User: The target is a bacterial toxin of the HicA family, part of a toxin-antitoxin addiction module, and the binder is a nanobody.

Target sequence, possibly a single domain: MNTKEILRILKREGWKEIRRKGSHVQLKHEDKPGLVTVPHPKRDLPAGTLRSIERQSGLRLRSR

Starting nanobody: QVQLVESGGGLVQPGGSLRLSCVASGFTISIYYMNWFRQAPGKEREFVAGVAVYGLVAYYADSVKGRFTVSRDDAKNTVYLQMNSLKPEDTGVYYCKRSRTELAPALWGQGTQVTVSS

Co-folded model of the target and the binder:
Amino acid sequence: MNTKEILRILKREGWKEIRRKGSHVQLKHEDKPGLVTVPHPKRDLPAGTLRSIERQSGLRLRSR
Amino acid sequence: QVQLVESGGGLVQPGGSLRLSCVASGFTISIYYMNWFRQAPGKEREFVAGVAVYGLVAYYADSVKGRFTVSRDDAKNTVYLQMNSLKPEDTGVYYCKRSRTELAPALWGQGTQVTVSS
Repeated sequence: MNTKEILRILKREGWKEIRRKGSHVQLKHEDKPGLVTVPHPKRDLPAGTLRSIERQSGLRLRSR
Repeated sequence: QVQLVESGGGLVQPGGSLRLSCVASGFTISIYYMNWFRQAPGKEREFVAGVAVYGLVAYYADSVKGRFTVSRDDAKNTVYLQMNSLKPEDTGVYYCKRSRTELAPALWGQGTQVTVSS
């Protein structure tokens, strides 16, 4: 799963981009404390990075 | 036609516990972030706790971490808030909220009163 698709899913679920720091996109959800950080653009994320994004967002992002 | 109904509030002494329930009707909670907010008199509603889609992750305001536990039972279409070690500062009306998504507006319940007083 590439980071373009991850960002689209996050936006669909109510996350909004609030800034970019270098190659990192930071997103905020109106109802949640904290941020989600996505290294972007990337075609494939390390499993640990993907798991971190899932933990921050509470979404299931791994597809088959 | 869709609604959220909170229950389980009441009067409790400091240090006590309460368990709030939020029952959804007209939609299934399984695909939504579900949240608890509270409002003390004269203040704005503030985030208390939330549970992510599929119940994998919970979020807490710093003021309630370690004392409150949010959970969801998707089979019963219900969200819970277990409140332990209650303090007078926890007094307020507690609201259940379904988070806004791109395709669905936010939804609020009517609230349940929690009063922590000796």

Where is the binding site?

Expert: It includes the target's helical residues Arg8, Lys11 to Glu13 and Ser57, and its loop residues Gly14, Trp15, His29 to Pro33, Gly58 and Leu59. Numbering runs sequentially along each chain, with no antibody scheme. Every structure and binding outcome here is a computer prediction, not a measurement. Each trial changes the template, meaning the best design so far.

User: Quick sanity check on T101E with E102N: gain, loss, or wash?

Expert: A large predicted loss. In CDR3, Thr101 only grazes the target's Arg12 and Glu13, while Glu102 rests against Arg12 and forms a backbone-to-backbone hydrogen bond with it. The variant has no reliable placement on the target. Moving the negative charge away from Arg12 and toward Glu13 may be unfavorable, but the two changes can't be separated.

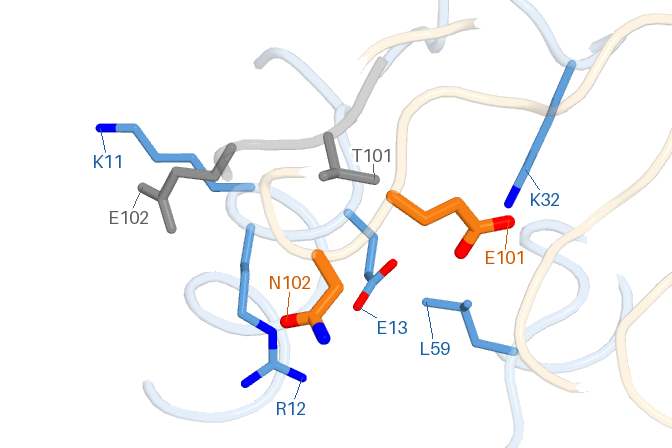
T101E and E102N near the target's Arg12 and Glu13, with old side chains gray, new ones orange and target residues blue. Each close-up shows one of several predicted models, with close polar atoms joined by dashes; only those that persist from model to model count as bonds in the text.

User: Would R100G be a step backward for this binder?

Expert: Yes, predicted binding worsens sharply. Arg100 in CDR3 forms a salt bridge with the target's Glu30, whereas glycine merely skims the surface. The binder's Lys97 picks up a bridge to Glu30, but that apparently cannot replace the arginine. Glycine may also loosen the loop.

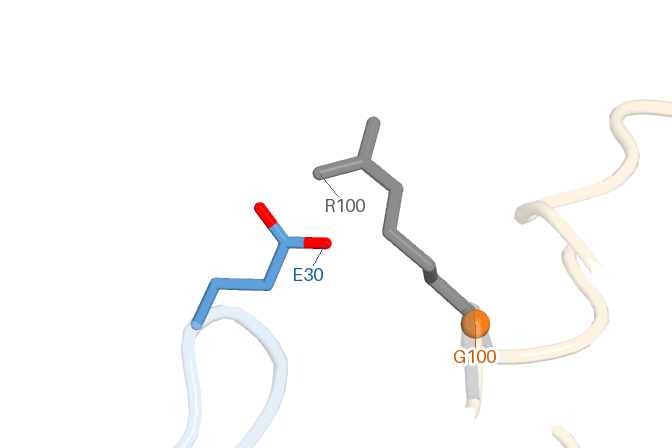
R100G beside the target's Glu30.

User: Would Y59V disrupt binding to the target?

Expert: Yes, severely, according to the prediction. Tyr59 in CDR2 lies against the target's Lys32 and Pro33 and hydrogen-bonds to the backbone of Gln56, Ser57 and Gly58. With valine, no dependable complex emerges. It is probably too short to span those two loops.

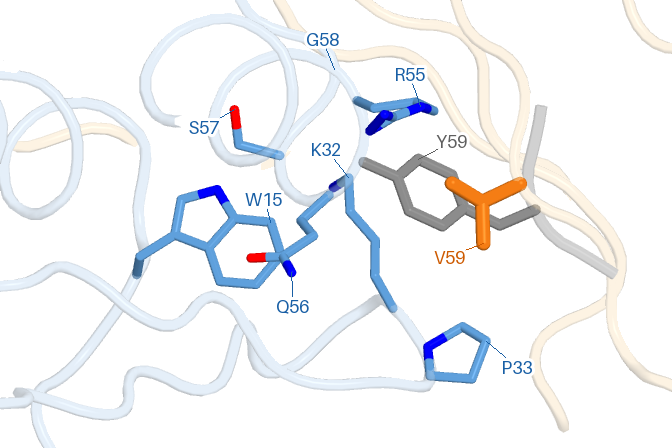
Y59V with the target's Lys32, Pro33 and Gln56 to Gly58.

User: Is N35K with S99T bad news for binding?

Expert: Yes, predicted binding suffers badly. Asn35 in CDR1 hydrogen-bonds to the target's Lys32, and Ser99 in CDR3 to its Asp31. The variant's position is too uncertain to read contacts from. Lysine could repel Lys32, and threonine's extra methyl could crowd Asp31; either or both may be responsible.

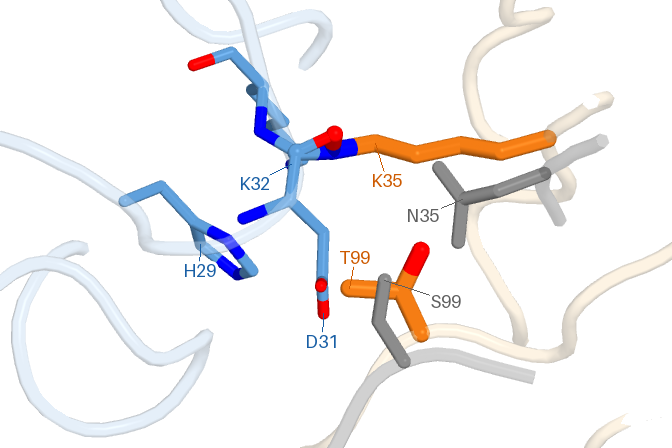
N35K and S99T near the target's His29, Asp31 and Lys32.

User: I'm deciding whether to order the S99L plus R100D variant. Does it bind better or worse than the template?

Expert: Much worse, as modelled, with no convincing binding mode. Leucine cannot make Ser99's hydrogen bond to the target's Asp31, and aspartate puts a negative charge where Arg100 pairs with Glu30. Both look ill-suited to this acidic loop, though their shares are unknown.

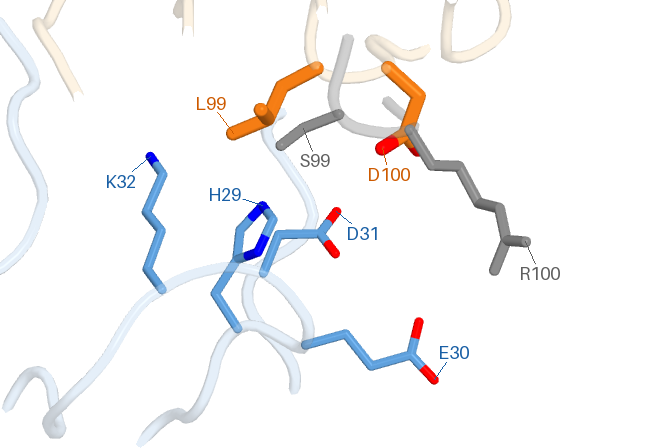
S99L and R100D by the target's His29 to Lys32.

User: Quick check on S99G: gain, loss, or wash?

Expert: A heavy loss in the prediction. Glycine removes the hydroxyl that bonds to the target's Asp31, and the nanobody no longer finds a clear position. Glycine adds no bulk, so the missing bond or extra loop flexibility is the likelier cause.

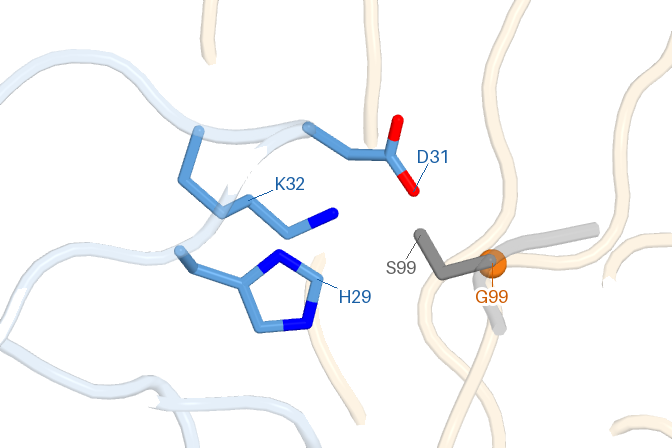
S99G near the target's His29, Asp31 and Lys32.

User: Would N35V be a step backward?

Expert: Yes, modelled binding worsens, though less drastically. Valine gives up Asn35's hydrogen bond to the target's Lys32 and only brushes Asp31. The binder's Tyr33 also trades its bonds to Trp15 and the Ser57 backbone for contact with Asp31, and its Val53 comes off Leu59. A polar side chain at 35 may help keep its neighbors aligned.

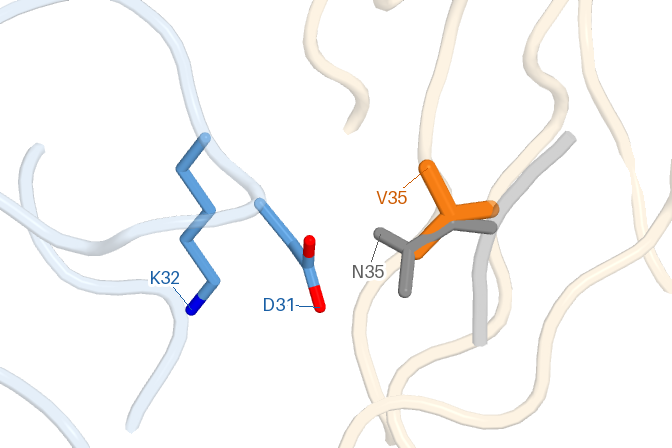
N35V beside the target's Asp31 and Lys32.

User: Would A52S with L56G disrupt binding?

Expert: No, the pair enhances predicted binding and joins the template. Both sit in CDR2. Ser52 keeps alanine's contact with the target's Gly58 and adds a hydrogen bond to its backbone, which is accessible because glycine has no side chain. Neither Leu56 nor Gly56 holds a steady contact.

Elsewhere, the binder's Lys97 gains a salt bridge to Glu30, while its Phe47 loses contact with Asp31, Val53 with Leu59, and Tyr59 with the Gln56 backbone. Serine's bond is a plausible explanation, but glycine could also help by letting the loop bend.

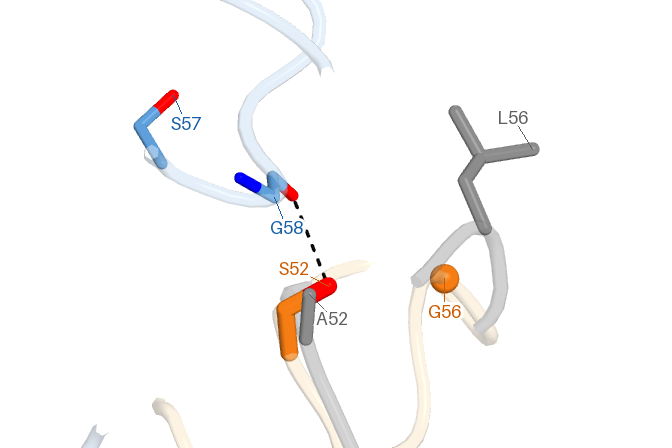
A52S and L56G with the target's Ser57 and Gly58.

User: Is R100S bad news for binding?

Expert: Yes, binding is expected to suffer greatly. Arg100's salt bridge to the target's Glu30 goes, and no trustworthy complex remains. Serine, like glycine, lacks both the reach and the positive charge that this position seems to need.

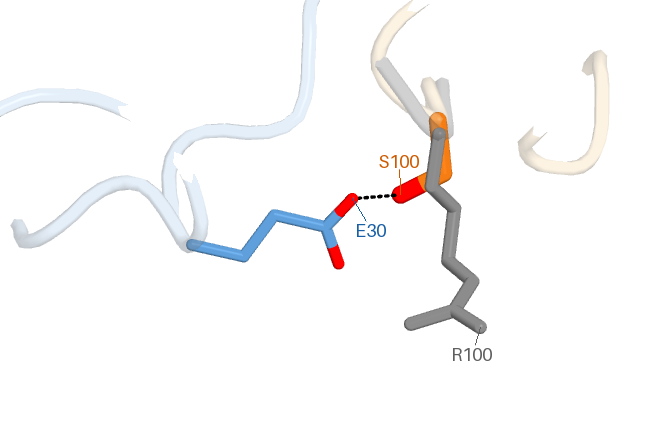
R100S beside the target's Glu30.

User: If I order S99N, should it bind better or worse than the template?

Expert: Far worse, by prediction. Asparagine can donate hydrogen bonds, yet replacing Ser99, the partner of the target's Asp31, leaves the docking unresolved. With glycine also failing, the position seems to need serine's particular size and hydroxyl placement.

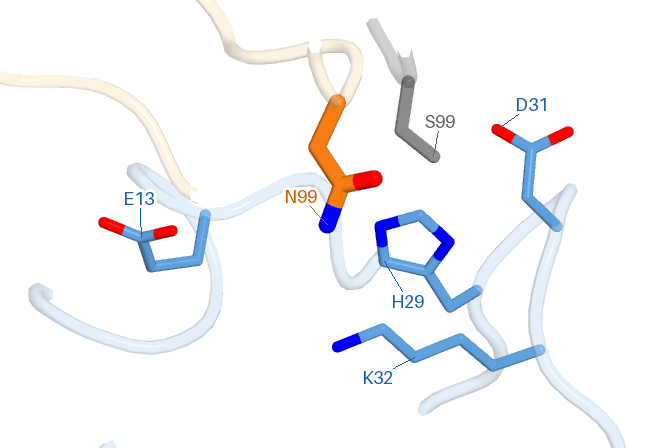
S99N near the target's Glu13, His29, Asp31 and Lys32.

User: Sanity check on V53P: gain, loss, or wash?

Expert: A predicted gain, so Pro53 is carried forward alongside Ser52 and Gly56. Val53 in CDR2 has only glancing contact with the target's Glu13, Gly58 and Leu59, whereas proline settles against Leu59. The binder's Tyr33 also gains packing with Trp15 and loses it with Lys32. Proline's nonpolar ring suits leucine, and its rigidity may steady the loop.

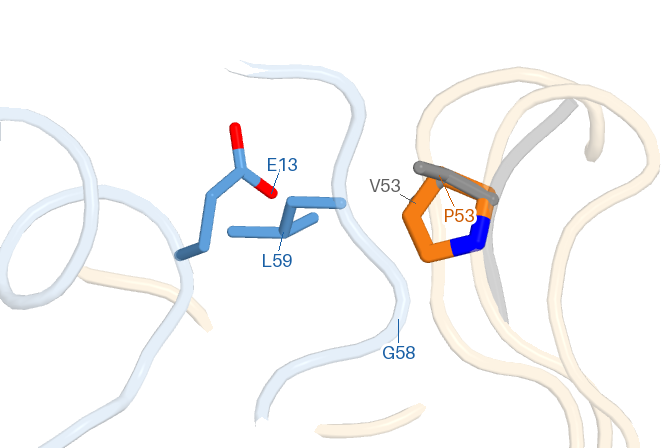
V53P with the target's Glu13, Gly58 and Leu59.

User: Would K97Q be a step backward?

Expert: Yes, a big one for predicted binding. Lys97 in CDR3 forms salt bridges with the target's Glu30 and Asp31. Glutamine still touches Asp31 and hydrogen-bonds to it, but has no charge. Other contacts shuffle too: the binder's Phe37 leaves Asp31, and Ser52 loses its bond to Gly58. A neutral donor seems a poor substitute beside these acids.

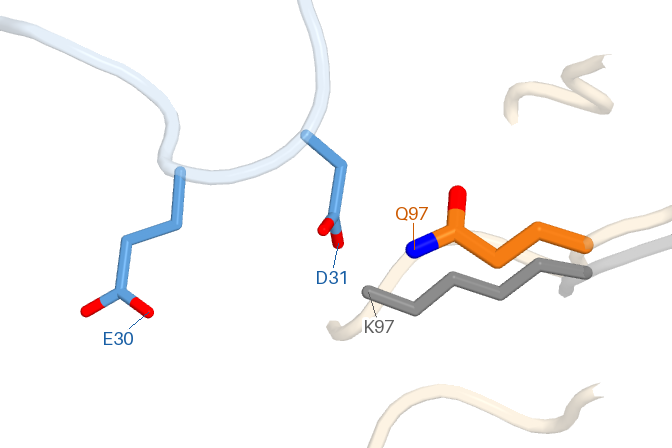
K97Q beside the target's Glu30 and Asp31.

User: Would G56S with Y59F disrupt binding?

Expert: Yes, binding is predicted to weaken. In CDR2, Gly56 scarcely meets the target's Gly58, while Ser56 hydrogen-bonds to its backbone. Phe59 keeps tyrosine's packing against Lys32 and Pro33 and adds Ser57. These contacts look favorable and don't explain the decline. Glycine's backbone freedom or tyrosine's hydroxyl may matter, but neither is isolated here.

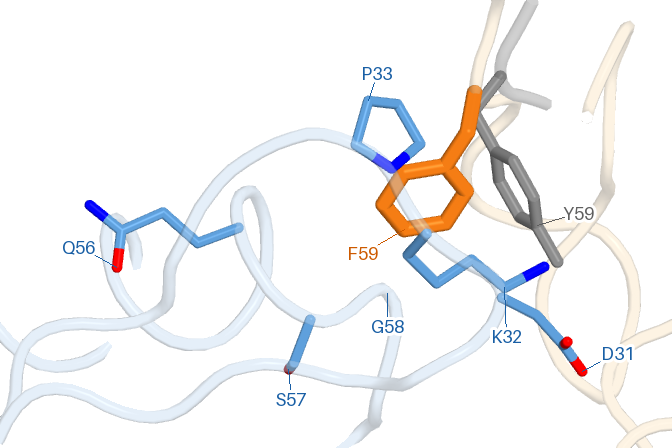
Y59F with the target's Asp31 to Pro33 and Gln56 to Gly58.

User: Is S99Y with E102Y bad news for binding?

Expert: Yes, predicted binding falls steeply, and no credible complex forms. In the template, Ser99 bonds to the target's Asp31, and Glu102 now has a salt bridge to Arg8 as well as its Arg12 contacts. Tyrosine is probably too bulky at 99 and lacks the charge at 102. Either change could account for the loss.

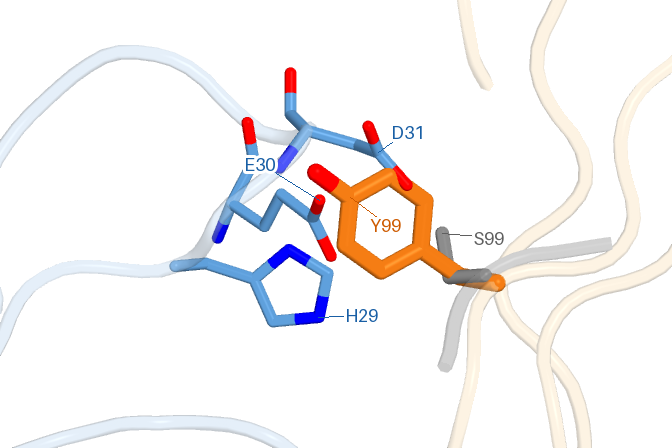
S99Y laid onto the template's pose, near the target's His29, Glu30 and Asp31.

User: I'm weighing an order of I31W plus Y33L. Better or worse than the template?

Expert: Much worse in the model, which cannot place the variant with confidence. In CDR1, Ile31 only grazes the target's Glu13. Tyr33 nestles against Trp15, His29 and Leu59, and hydrogen-bonds to Trp15 and the Ser57 backbone. Leucine lacks its ring and hydroxyl, and tryptophan at 31 may crowd the edge, but this trial can't distinguish those effects.

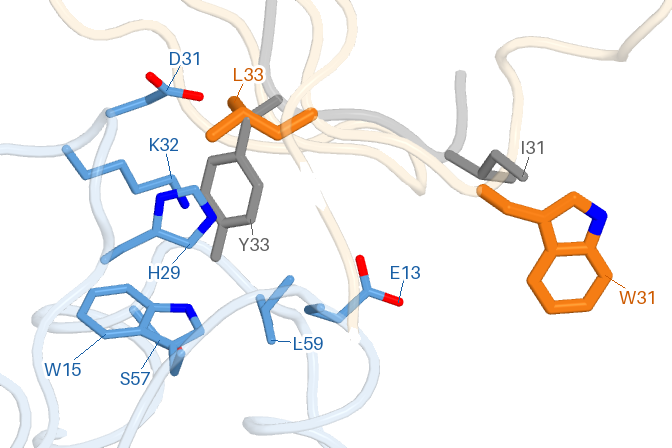
I31W and Y33L with the target's Glu13, Trp15, His29, Ser57 and Leu59.

User: Quick check on S52A with Y59D: gain, loss, or wash?

Expert: A large computed loss. Ala52 still touches the target's Gly58 but drops serine's hydrogen bond. Asp59 swaps tyrosine's packing against Lys32 and Pro33 for a salt bridge to Lys32, and the CDR2 backbone gains bonds to Gly58 and Arg60. The new polar contacts apparently don't make up for the losses. A missing ring would fit the Y59V result, though S52A may contribute.

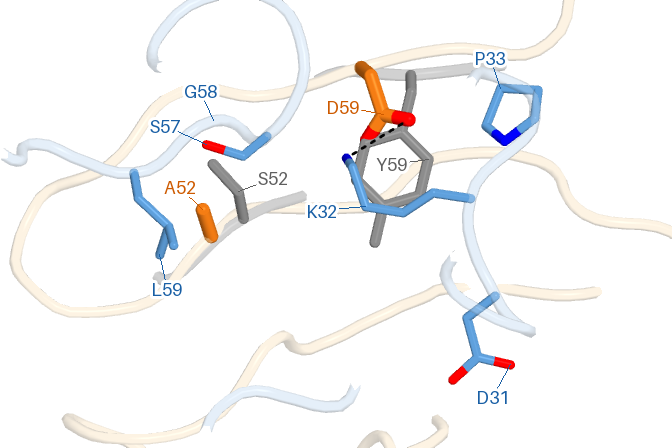
S52A and Y59D near the target's Lys32, Pro33, Ser57 and Gly58.

User: Would Y33L alone be a step backward?

Expert: Yes, predicted binding worsens dramatically. Without Tyr33's packing and its bonds to the target's Trp15 and Ser57, the nanobody has no well-defined position. This change is therefore damaging even without I31W, and a hydrophobic side chain alone appears insufficient.

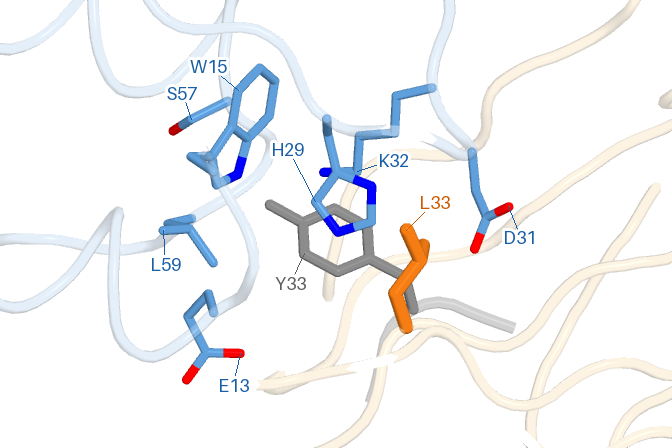
Y33L with the target's Trp15, His29, Ser57 and Leu59.

User: Which design is best overall?

Expert: The one carrying A52S, V53P and L56G, all in CDR2. It is predicted to bind far better than the start, with a confidently modelled interface.

Its sequence is: QVQLVESGGGLVQPGGSLRLSCVASGFTISIYYMNWFRQAPGKEREFVAGVSPYGGVAYYADSVKGRFTVSRDDAKNTVYLQMNSLKPEDTGVYYCKRSRTELAPALWGQGTQVTVSS

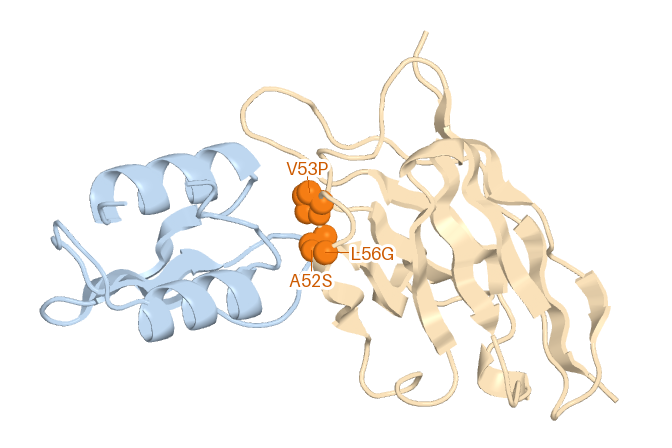
The final complex, with the target pale blue, the binder pale orange and side chains that differ from the start as orange spheres.

User: So what does this target want from a binder?

Expert: At the target's acidic Glu30 and Asp31, the predictions favor positive charge from the binder's Lys97 and Arg100, plus the small hydroxyl of Ser99. They favor tyrosines at 33, against the target's Trp15, His29 and Leu59, and at 59, against its Lys32 and Pro33. The binder's polar Asn35 is preferred to valine, and its framework residues Phe37 and Phe47 touch the same acidic loop region. Its Glu102 complements the target's Arg8 and Arg12, though it is never changed alone.

Near the target's Gly58 and Leu59, the predictions favor a compact CDR2, with proline at 53 and the combination of Ser52 and Gly56. They argue against removing the charge at 97 or 100, replacing Ser99, or swapping either tyrosine for a smaller, nonaromatic side chain, and an added hydrogen bond or salt bridge does not by itself make a design better.